Designing a nanobody against Cas2

The target was the bacterial CRISPR-associated endoribonuclease Cas2.

Target sequence: MYVIVAYDVGVERVARVLKICRKYLTWVQNSLLEGELTPAQLRRLQQELERAIDLESDTVQFYILPQASVAKRFTLGIVKNEPSQLI

Starting nanobody, numbered sequentially rather than by an antibody scheme: EVQLVESGGGLVRAGGSLRLSCAASLRSPDDIIAGYGWFRQDPGKEREFVAAITAAVGRTSYPDSVKGRFTISKDNARNAVYLQMNNLKPEDTAVYYCAVSRSYSRAAEFYDYWGQGTQVTVSS

Folding the sequences together gives this model.
Amino acid sequence: MYVIVAYDVGVERVARVLKICRKYLTWVQNSLLEGELTPAQLRRLQQELERAIDLESDTVQFYILPQASVAKRFTLGIVKNEPSQLI
Amino acid sequence: EVQLVESGGGLVRAGGSLRLSCAASLRSPDDIIAGYGWFRQDPGKEREFVAAITAAVGRTSYPDSVKGRFTISKDNARNAVYLQMNNLKPEDTAVYYCAVSRSYSRAAEFYDYWGQGTQVTVSS
């Protein structure tokens, strides 16, 4: 499955949340990561994030796609990071 | 897509207890549950957050208005969530909604699927 994660977390937690996400996903830009995950990897990502976030004030969104090619992208300006393969 | 079926609502005297149940039916393996929530709504008012539980580790969250009286729990094997309501007060009277989110958030706008609601009425 192809997973896109977007988060809005407190500044005191942002470094930890980013570090967790980068274990599974490719950083695209501030607070946005994406990549191909197995169901087991996604479950593990959820476990780590649930332990790290503040449920009162943080938001983490998951967008699940059957494959990367379903996500159509259009970029304006400078491309900072590209996933290793765009499908 | 997730379908939700609530049960357990009814009429109870102040000080009494009710247990709400909500069963979630997943239609696809790509349907993910990040969290379950209970919300309630009086006529003419916005939906009020009542409780949430995270799907993986089961962390819970409550507003001060129900903390210590209400308990959310889940059964991952049945894709079910429960709300135990103790020491009920007349101001708890509302339609209670079960909801599922693909996000971690307390805000209703981040809950993707909603049940039809079950009426809870607390008489004095």

All structures and binding outcomes described here were predicted by computation, not measured.

The first candidate was Ile32Val + Tyr104Asn. In the starting nanobody, Ile32 of CDR1 rested against the target's Leu42 and Ile64. Tyr104 of CDR3 lay among the target's Glu50, Ile53, Val60 and Phe62, hydrogen-bonding to Glu50 through its side chain and to Val60 backbone to backbone. The pair was predicted to be very harmful, so the starting design remained the parent, the best design so far and the basis for the next candidate. The variant could not be placed reliably on the target. Losing the aromatic ring was a plausible cause, although this candidate could not separate the two substitutions.

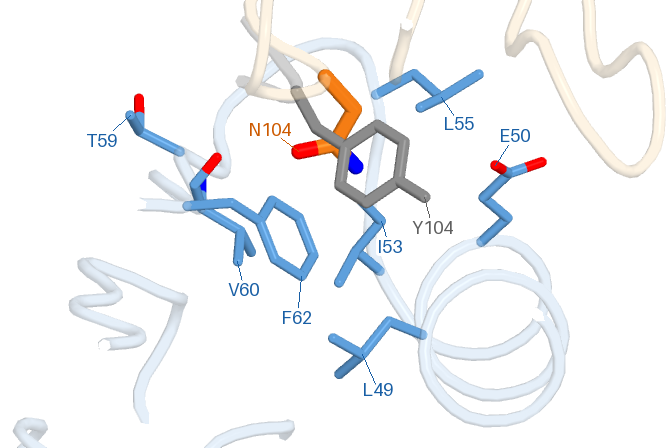
Tyr104Asn is overlaid on the parent's pose, with the old side chain in gray, the new one in orange, and target residues including Glu50, Ile53, Val60 and Phe62 in blue. Each close-up shows one of several predicted models, with close polar atoms joined by dashes; the discussion ignores those that don't recur across predictions.

Thr54Lys changed a CDR2 threonine that hydrogen-bonded to the target's Glu50 and also touched its Leu55. This substitution was predicted to be severely harmful, and no dependable model of the complex emerged. A lysine might seem a natural partner for a glutamate, but its long side chain probably could not fit where the short threonine had made its hydrogen bond.

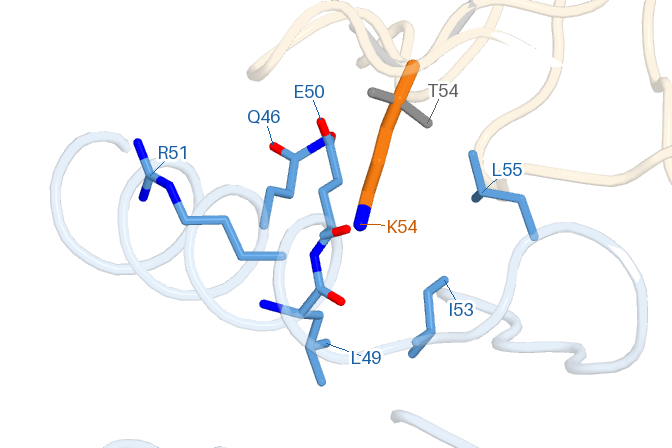
Thr54Lys is superimposed on the parent's pose near the target's Glu50, Arg51, Ile53 and Leu55.

Tyr104Arg replaced only the tyrosine that reached from Glu50 on the target's helix to Val60 and Phe62 on its strand. The predicted effect was highly harmful, with the binding geometry left uncertain. Arginine is large and can donate hydrogen bonds, but its charge was likely a poor match for this partly hydrophobic site.

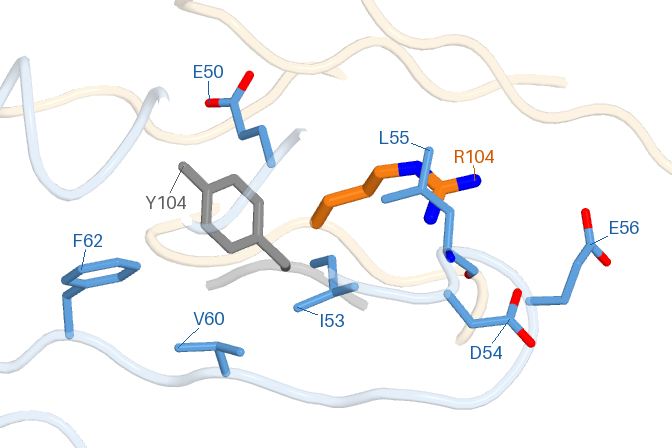
Tyr104Arg is laid onto the parent's pose among the target's Glu50, Ile53, Val60 and Phe62.

Tyr104Ser put a small hydroxyl-bearing residue in place of the same ring and its hydrogen bond to the target's Glu50. It too was predicted to be very harmful, and it gave no trustworthy arrangement of the two proteins. Serine presumably could neither carry its hydroxyl as far as tyrosine did nor fill the space beside the target's Ile53 and Phe62.

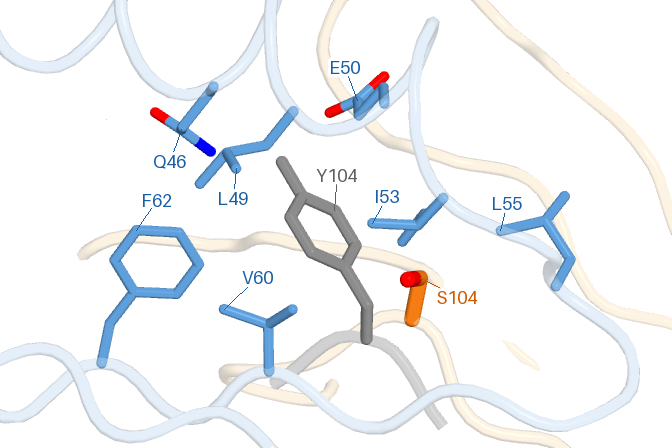
Tyr104Ser appears on the parent's pose with the target's Glu50, Ile53, Val60 and Phe62.

Arg106Gly removed a CDR3 side chain that lay against the target's Glu56 and formed a salt bridge with it. The change was predicted to be harmful. Gly106 only grazed the target's Leu55. The lost charge pairing was a likely cause, and glycine may also have made the loop more flexible.

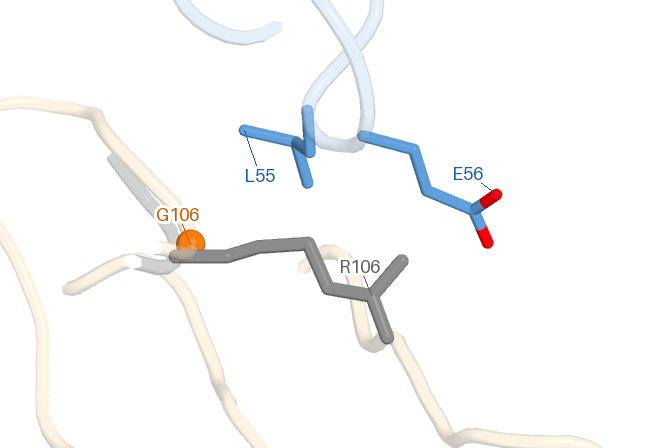
Arg106Gly is shown beside the target's Leu55 and Glu56.

Asp31Ile altered a CDR1 residue that had no consistent contact with the target. It was predicted to be harmless but brought no gain, and the parent was kept. The isoleucine found no steady partner either, which suggested that a hydrophobic group offered little at a position out of the target's reach.

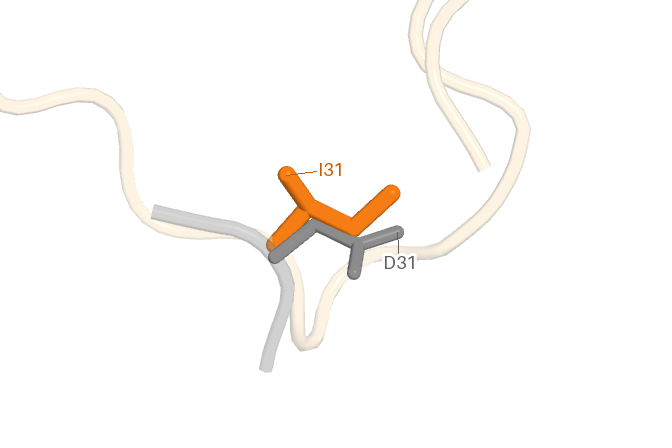
Asp31Ile is shown with no target residue near enough to be drawn.

Ser105Lys lengthened a CDR3 residue that just brushed the target's Asp58 and Thr59. The prediction was that this would be very harmful. Lys105 settled against the target's Thr59 without forming a salt bridge to Asp58, while the nanobody's Phe110 lost its own contact with Thr59. The lysine may therefore have crowded an existing arrangement of the loop.

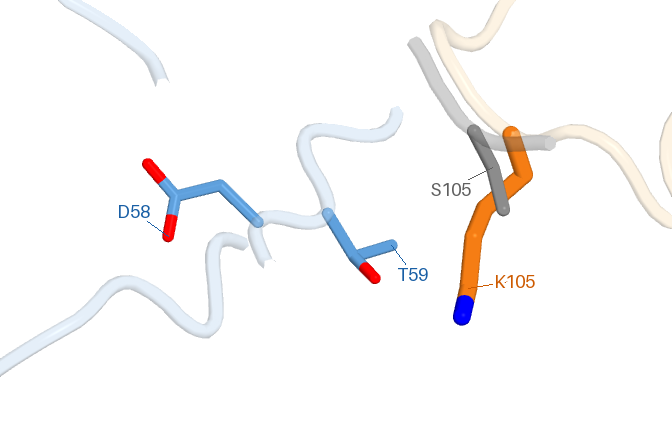
Ser105Lys is shown next to the target's Asp58 and Thr59.

Ser61Lys + Ser103Asn changed serines in two loops. Ser61 in CDR2 hydrogen-bonded to the target's Glu56, and Ser103 in CDR3 sat against the target's Gln61. Together the substitutions were predicted to be strongly harmful, and the complex could not be modelled with confidence. Either larger side chain might have been hard to accommodate, but neither could be singled out.

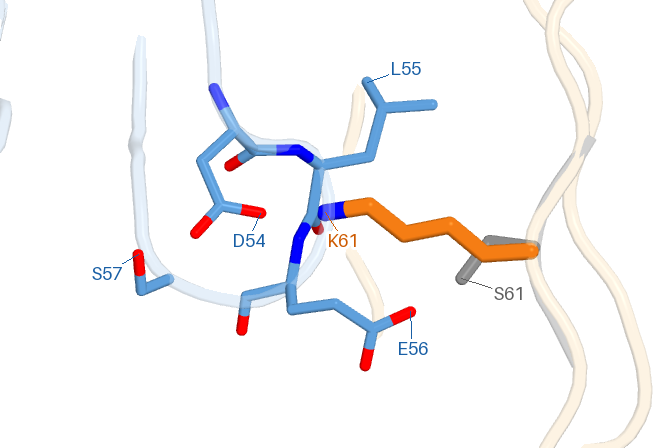
Ser61Lys is overlaid on the parent's pose near the target's Asp54, Leu55, Glu56 and Ser57.

Ala56Val enlarged a CDR2 residue that touched Gln46 and Gln47 on the target's helix and made a backbone hydrogen bond to its Glu50. This was predicted to be helpful, and the candidate became the parent. Val56 kept those interactions and also pressed against the target's Arg43 and Glu50. The added methyl groups probably covered more of the helix, whose long polar side chains have nonpolar stems that can support such packing.

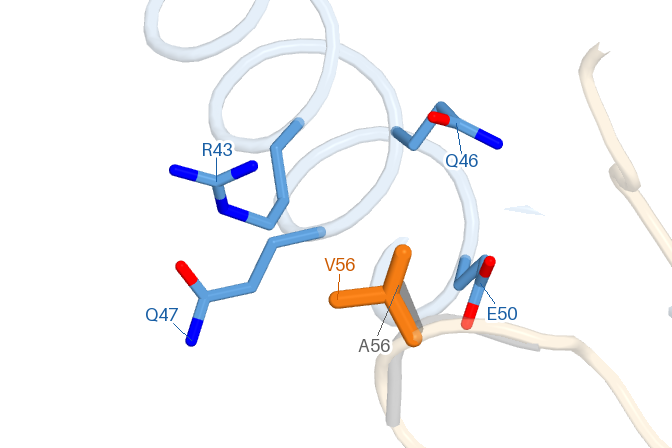
Ala56Val is shown against the target's Arg43, Gln46, Gln47 and Glu50.

Ala34Ile, made on the parent carrying Val56, changed a CDR1 alanine that had only glancing contact with the target's Gln46 and Glu50. The substitution was predicted to be helpful and was carried forward. Ile34 fitted against the target's Gln46 and Phe62, although the nanobody's Ile33 lost a backbone hydrogen bond to Gln46. Filling the space beside an aromatic ring apparently outweighed that loss.

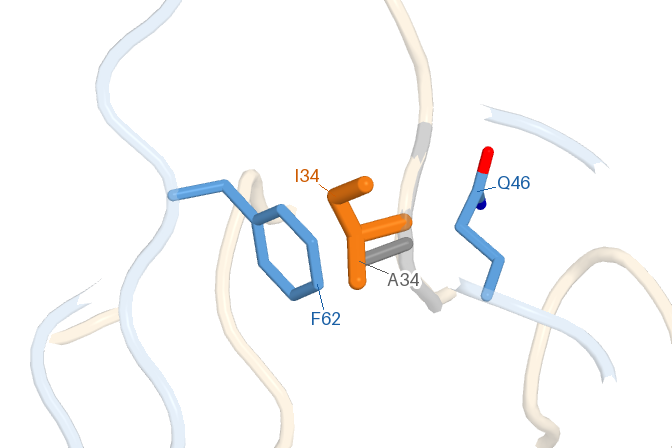
Ala34Ile is shown with the target's Gln46 and Phe62.

Asp30Phe was tried on the parent that now held Ile34 and Val56. The aspartate, in CDR1, touched the target's Pro66. The predicted effect was harmless, with no clear benefit, so the parent stayed as it was. Phe30 spread across the target's Met1, Ile64, Leu65 and Pro66. The contacts did not explain why this broader hydrophobic patch yielded no improvement.

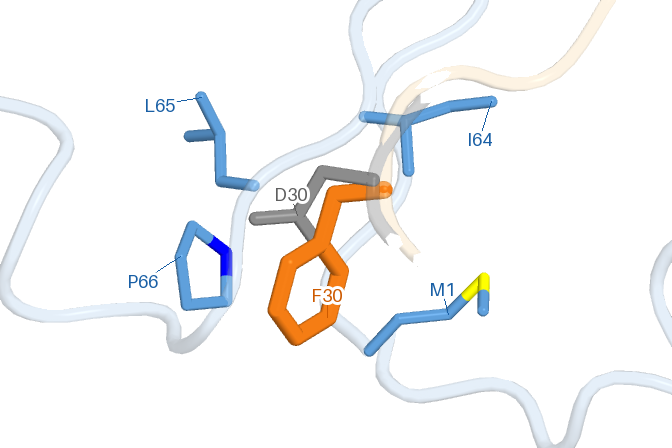
Asp30Phe is shown beside the target's Met1, Ile64, Leu65 and Pro66.

Phe110Tyr added a hydroxyl to a CDR3 ring that leaned on the target's Thr59 and Gln61. Predicted to be harmless but no better than the parent, it was not retained. Tyr110 touched the same residues, suggesting that the ring supplied the contact and the hydroxyl added little.

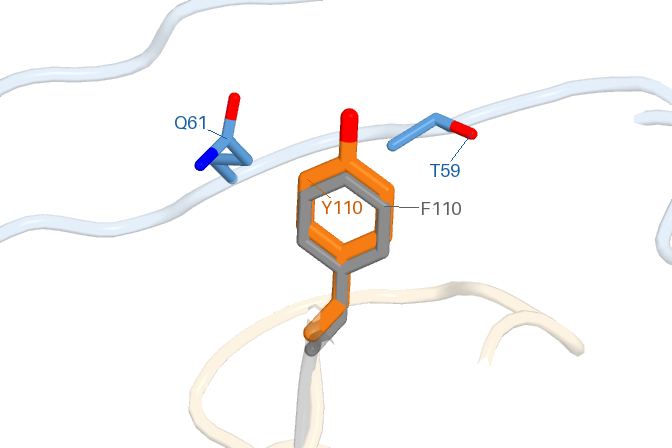
Phe110Tyr is shown with the target's Thr59 and Gln61.

Val57Lys replaced a CDR2 valine that lay against the target's Gln47, Glu50 and Arg51 and hydrogen-bonded to Glu50 through its backbone. It was predicted to be harmful. Lys57 preserved the hydrogen bond and the contacts with Gln47 and Glu50, but it no longer packed against Arg51 and brought a positive charge close to it. Repulsion and lost packing probably both contributed.

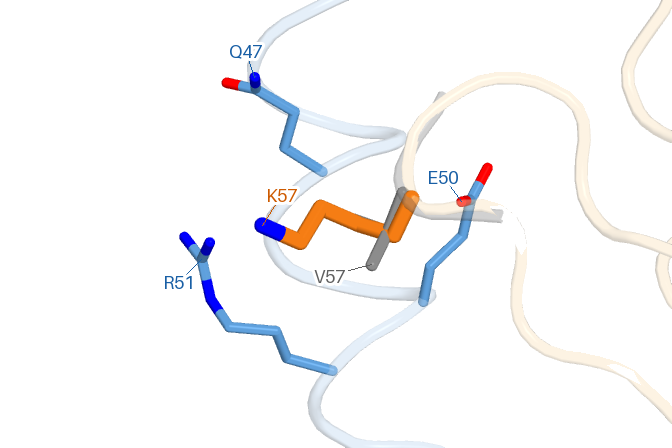
Val57Lys is shown near the target's Gln47, Glu50 and Arg51.

Tyr104Arg was then tried on the current parent, in which the tyrosine had its original contacts and also hydrogen-bonded to the backbone of the target's Gln46. Once again the substitution was predicted to be very harmful. Arg104 made no lasting contact with the target, and the nanobody's Arg106 no longer lay against the target's Glu56. The gains in CDR1 and CDR2 evidently could not compensate for arginine at this site.

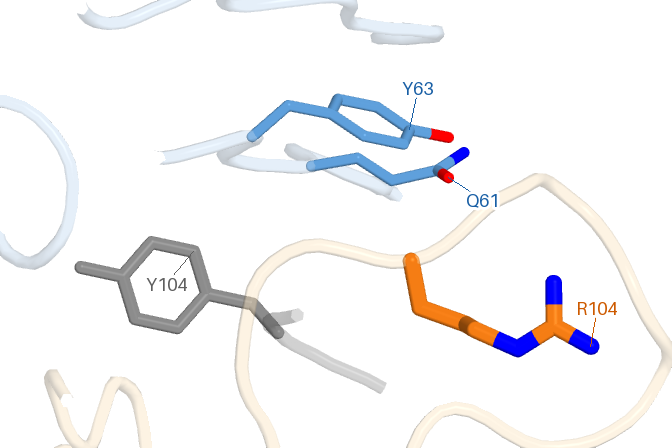
Tyr104Arg is shown near the target's Gln61 and Tyr63, with the parent laid onto the variant's pose.

Val56Thr + Thr60Val exchanged residues of similar shape within CDR2. Val56 covered the target's Arg43, Gln46 and Gln47, whereas Thr60 only skimmed the target's Leu55. The combination was predicted to be harmful. Thr56 kept its backbone bond and gained side-chain hydrogen bonds to the target's Gln46 and Glu50, but gave up packing against Arg43 and Gln46. The nanobody's Val60 remained marginal to the interface. New hydrogen bonds must repay the cost of stripping water from polar groups, and here they may have been worth less than the lost packing, though an effect of Thr60Val could not be excluded.

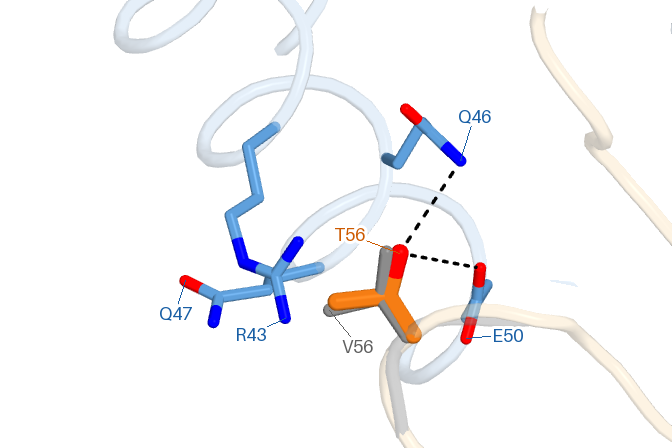
Val56Thr is shown against the target's Arg43, Gln46, Gln47 and Glu50.

Val57Ala + Tyr104Ile shortened the valine beside the target's Gln47, Glu50 and Arg51, and replaced the tyrosine that bridged the target's helix and strand. This pair was also predicted to be harmful. Ala57 contacted only Glu50. Ile104 retained the packing against the target's Glu50, Ile53, Val60 and Phe62 and the backbone bond to Val60, but lacked the tyrosine's side-chain hydrogen bonds. Elsewhere, the nanobody's Ile32, Thr54 and Val56 lost touch with the target's Leu42, Leu55 and Arg43, respectively. A hydrophobic residue seemed better tolerated at position 104 than arginine had been, although the penalty could not be divided between the two substitutions.

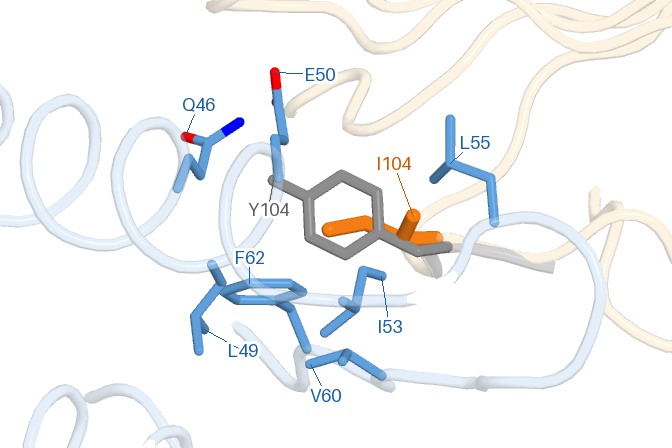
Tyr104Ile is shown among the target's Gln46, Glu50, Ile53, Val60 and Phe62.

Asp30Phe + Arg102Gln changed the aspartate next to the target's Pro66 and a CDR3 arginine whose backbone hydrogen-bonded to that of the target's Phe62. The two together were predicted to be helpful, and both passed into the new parent. Phe30 again covered the target's Met1, Ile64, Leu65 and Pro66, while Gln102 kept the backbone bond and also nestled against Phe62. Since Asp30Phe alone had made no clear difference to the same parent, the gain appeared to require Arg102Gln. Whether the glutamine would have helped without Phe30 was not tested.

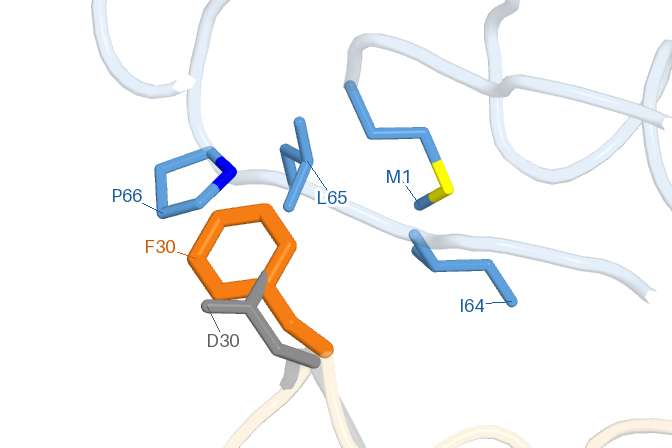
Asp30Phe is shown with the target's Met1, Ile64, Leu65 and Pro66.

Ser103Arg put a long, charged side chain in place of the CDR3 serine that touched the target's Gln61. It was predicted to be severely harmful. Arg103 contacted the target's Thr59 and Gln61 and hydrogen-bonded to the latter. Further hydrogen bonds joined the nanobody's Ser61 to the target's Glu56, and the backbone of Gln102 to the target's Gln61. However, the nanobody's Gln102 stopped packing against Phe62, and its Phe110 lost both Thr59 and Gln61. As with Ser105Lys, a long side chain seemed to have displaced Phe110 from the target's strand, and the added hydrogen bonds did not make up the difference.

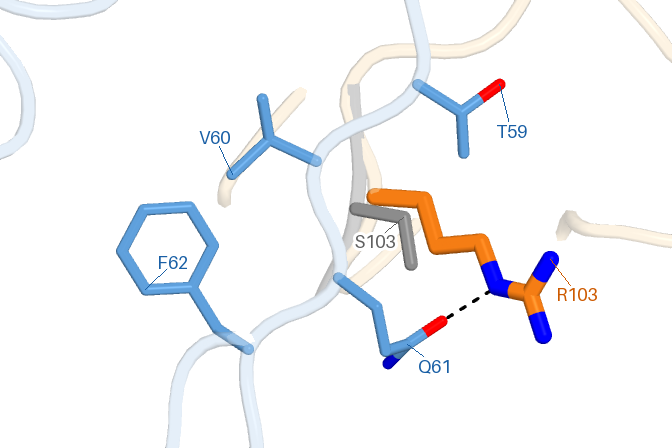
Ser103Arg is shown along the target's Thr59, Val60, Gln61 and Phe62.

The best design overall carried Asp30Phe + Ala34Ile + Ala56Val + Arg102Gln. It was predicted to be far better than the starting nanobody, and its interface was modelled with confidence.

Final sequence: EVQLVESGGGLVRAGGSLRLSCAASLRSPFDIIIGYGWFRQDPGKEREFVAAITAVVGRTSYPDSVKGRFTISKDNARNAVYLQMNNLKPEDTAVYYCAVSQSYSRAAEFYDYWGQGTQVTVSS

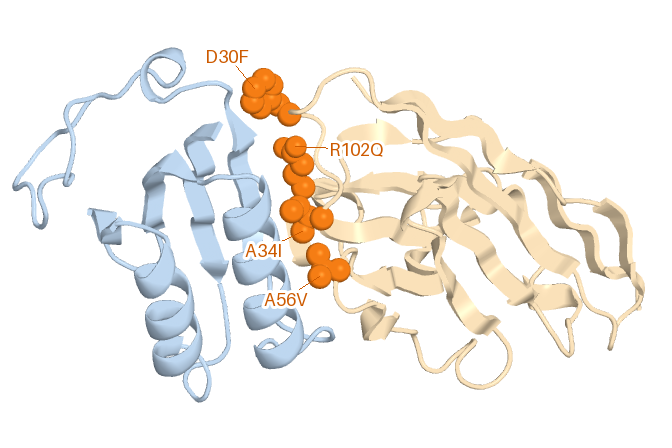
The whole final complex is shown with the target in pale blue, the nanobody in pale orange, and the side chains that differ from the start as orange spheres.

Taken together, the predictions favored a binder that held both the target's helix around Glu50 and its strand from Thr59 to Phe62. The nanobody's Tyr104 linked the two, with a ring for the hydrophobic site, a hydroxyl for hydrogen bonding and a backbone paired with the strand. Every candidate that replaced it fared worse. Along the helix, the predictions favored a short hydrogen-bonding residue at nanobody position 54 and branched hydrophobic residues at 34, 56 and 57. Along the strand, they favored small serines at nanobody positions 103 and 105, an aromatic ring at 110, and glutamine at 102 in the company of Phe30. Arginine was preferred to glycine at position 106, beside the target's Glu56, although in the final model the salt bridge to that glutamate came from the nanobody's framework Lys67.

The predictions argued against lysine at nanobody positions 54, 57 and 105 and arginine at 103 and 104, even where an acidic target residue lay nearby. They generally favored modest additions of nonpolar contact over extra hydrogen bonds that came at the expense of existing packing.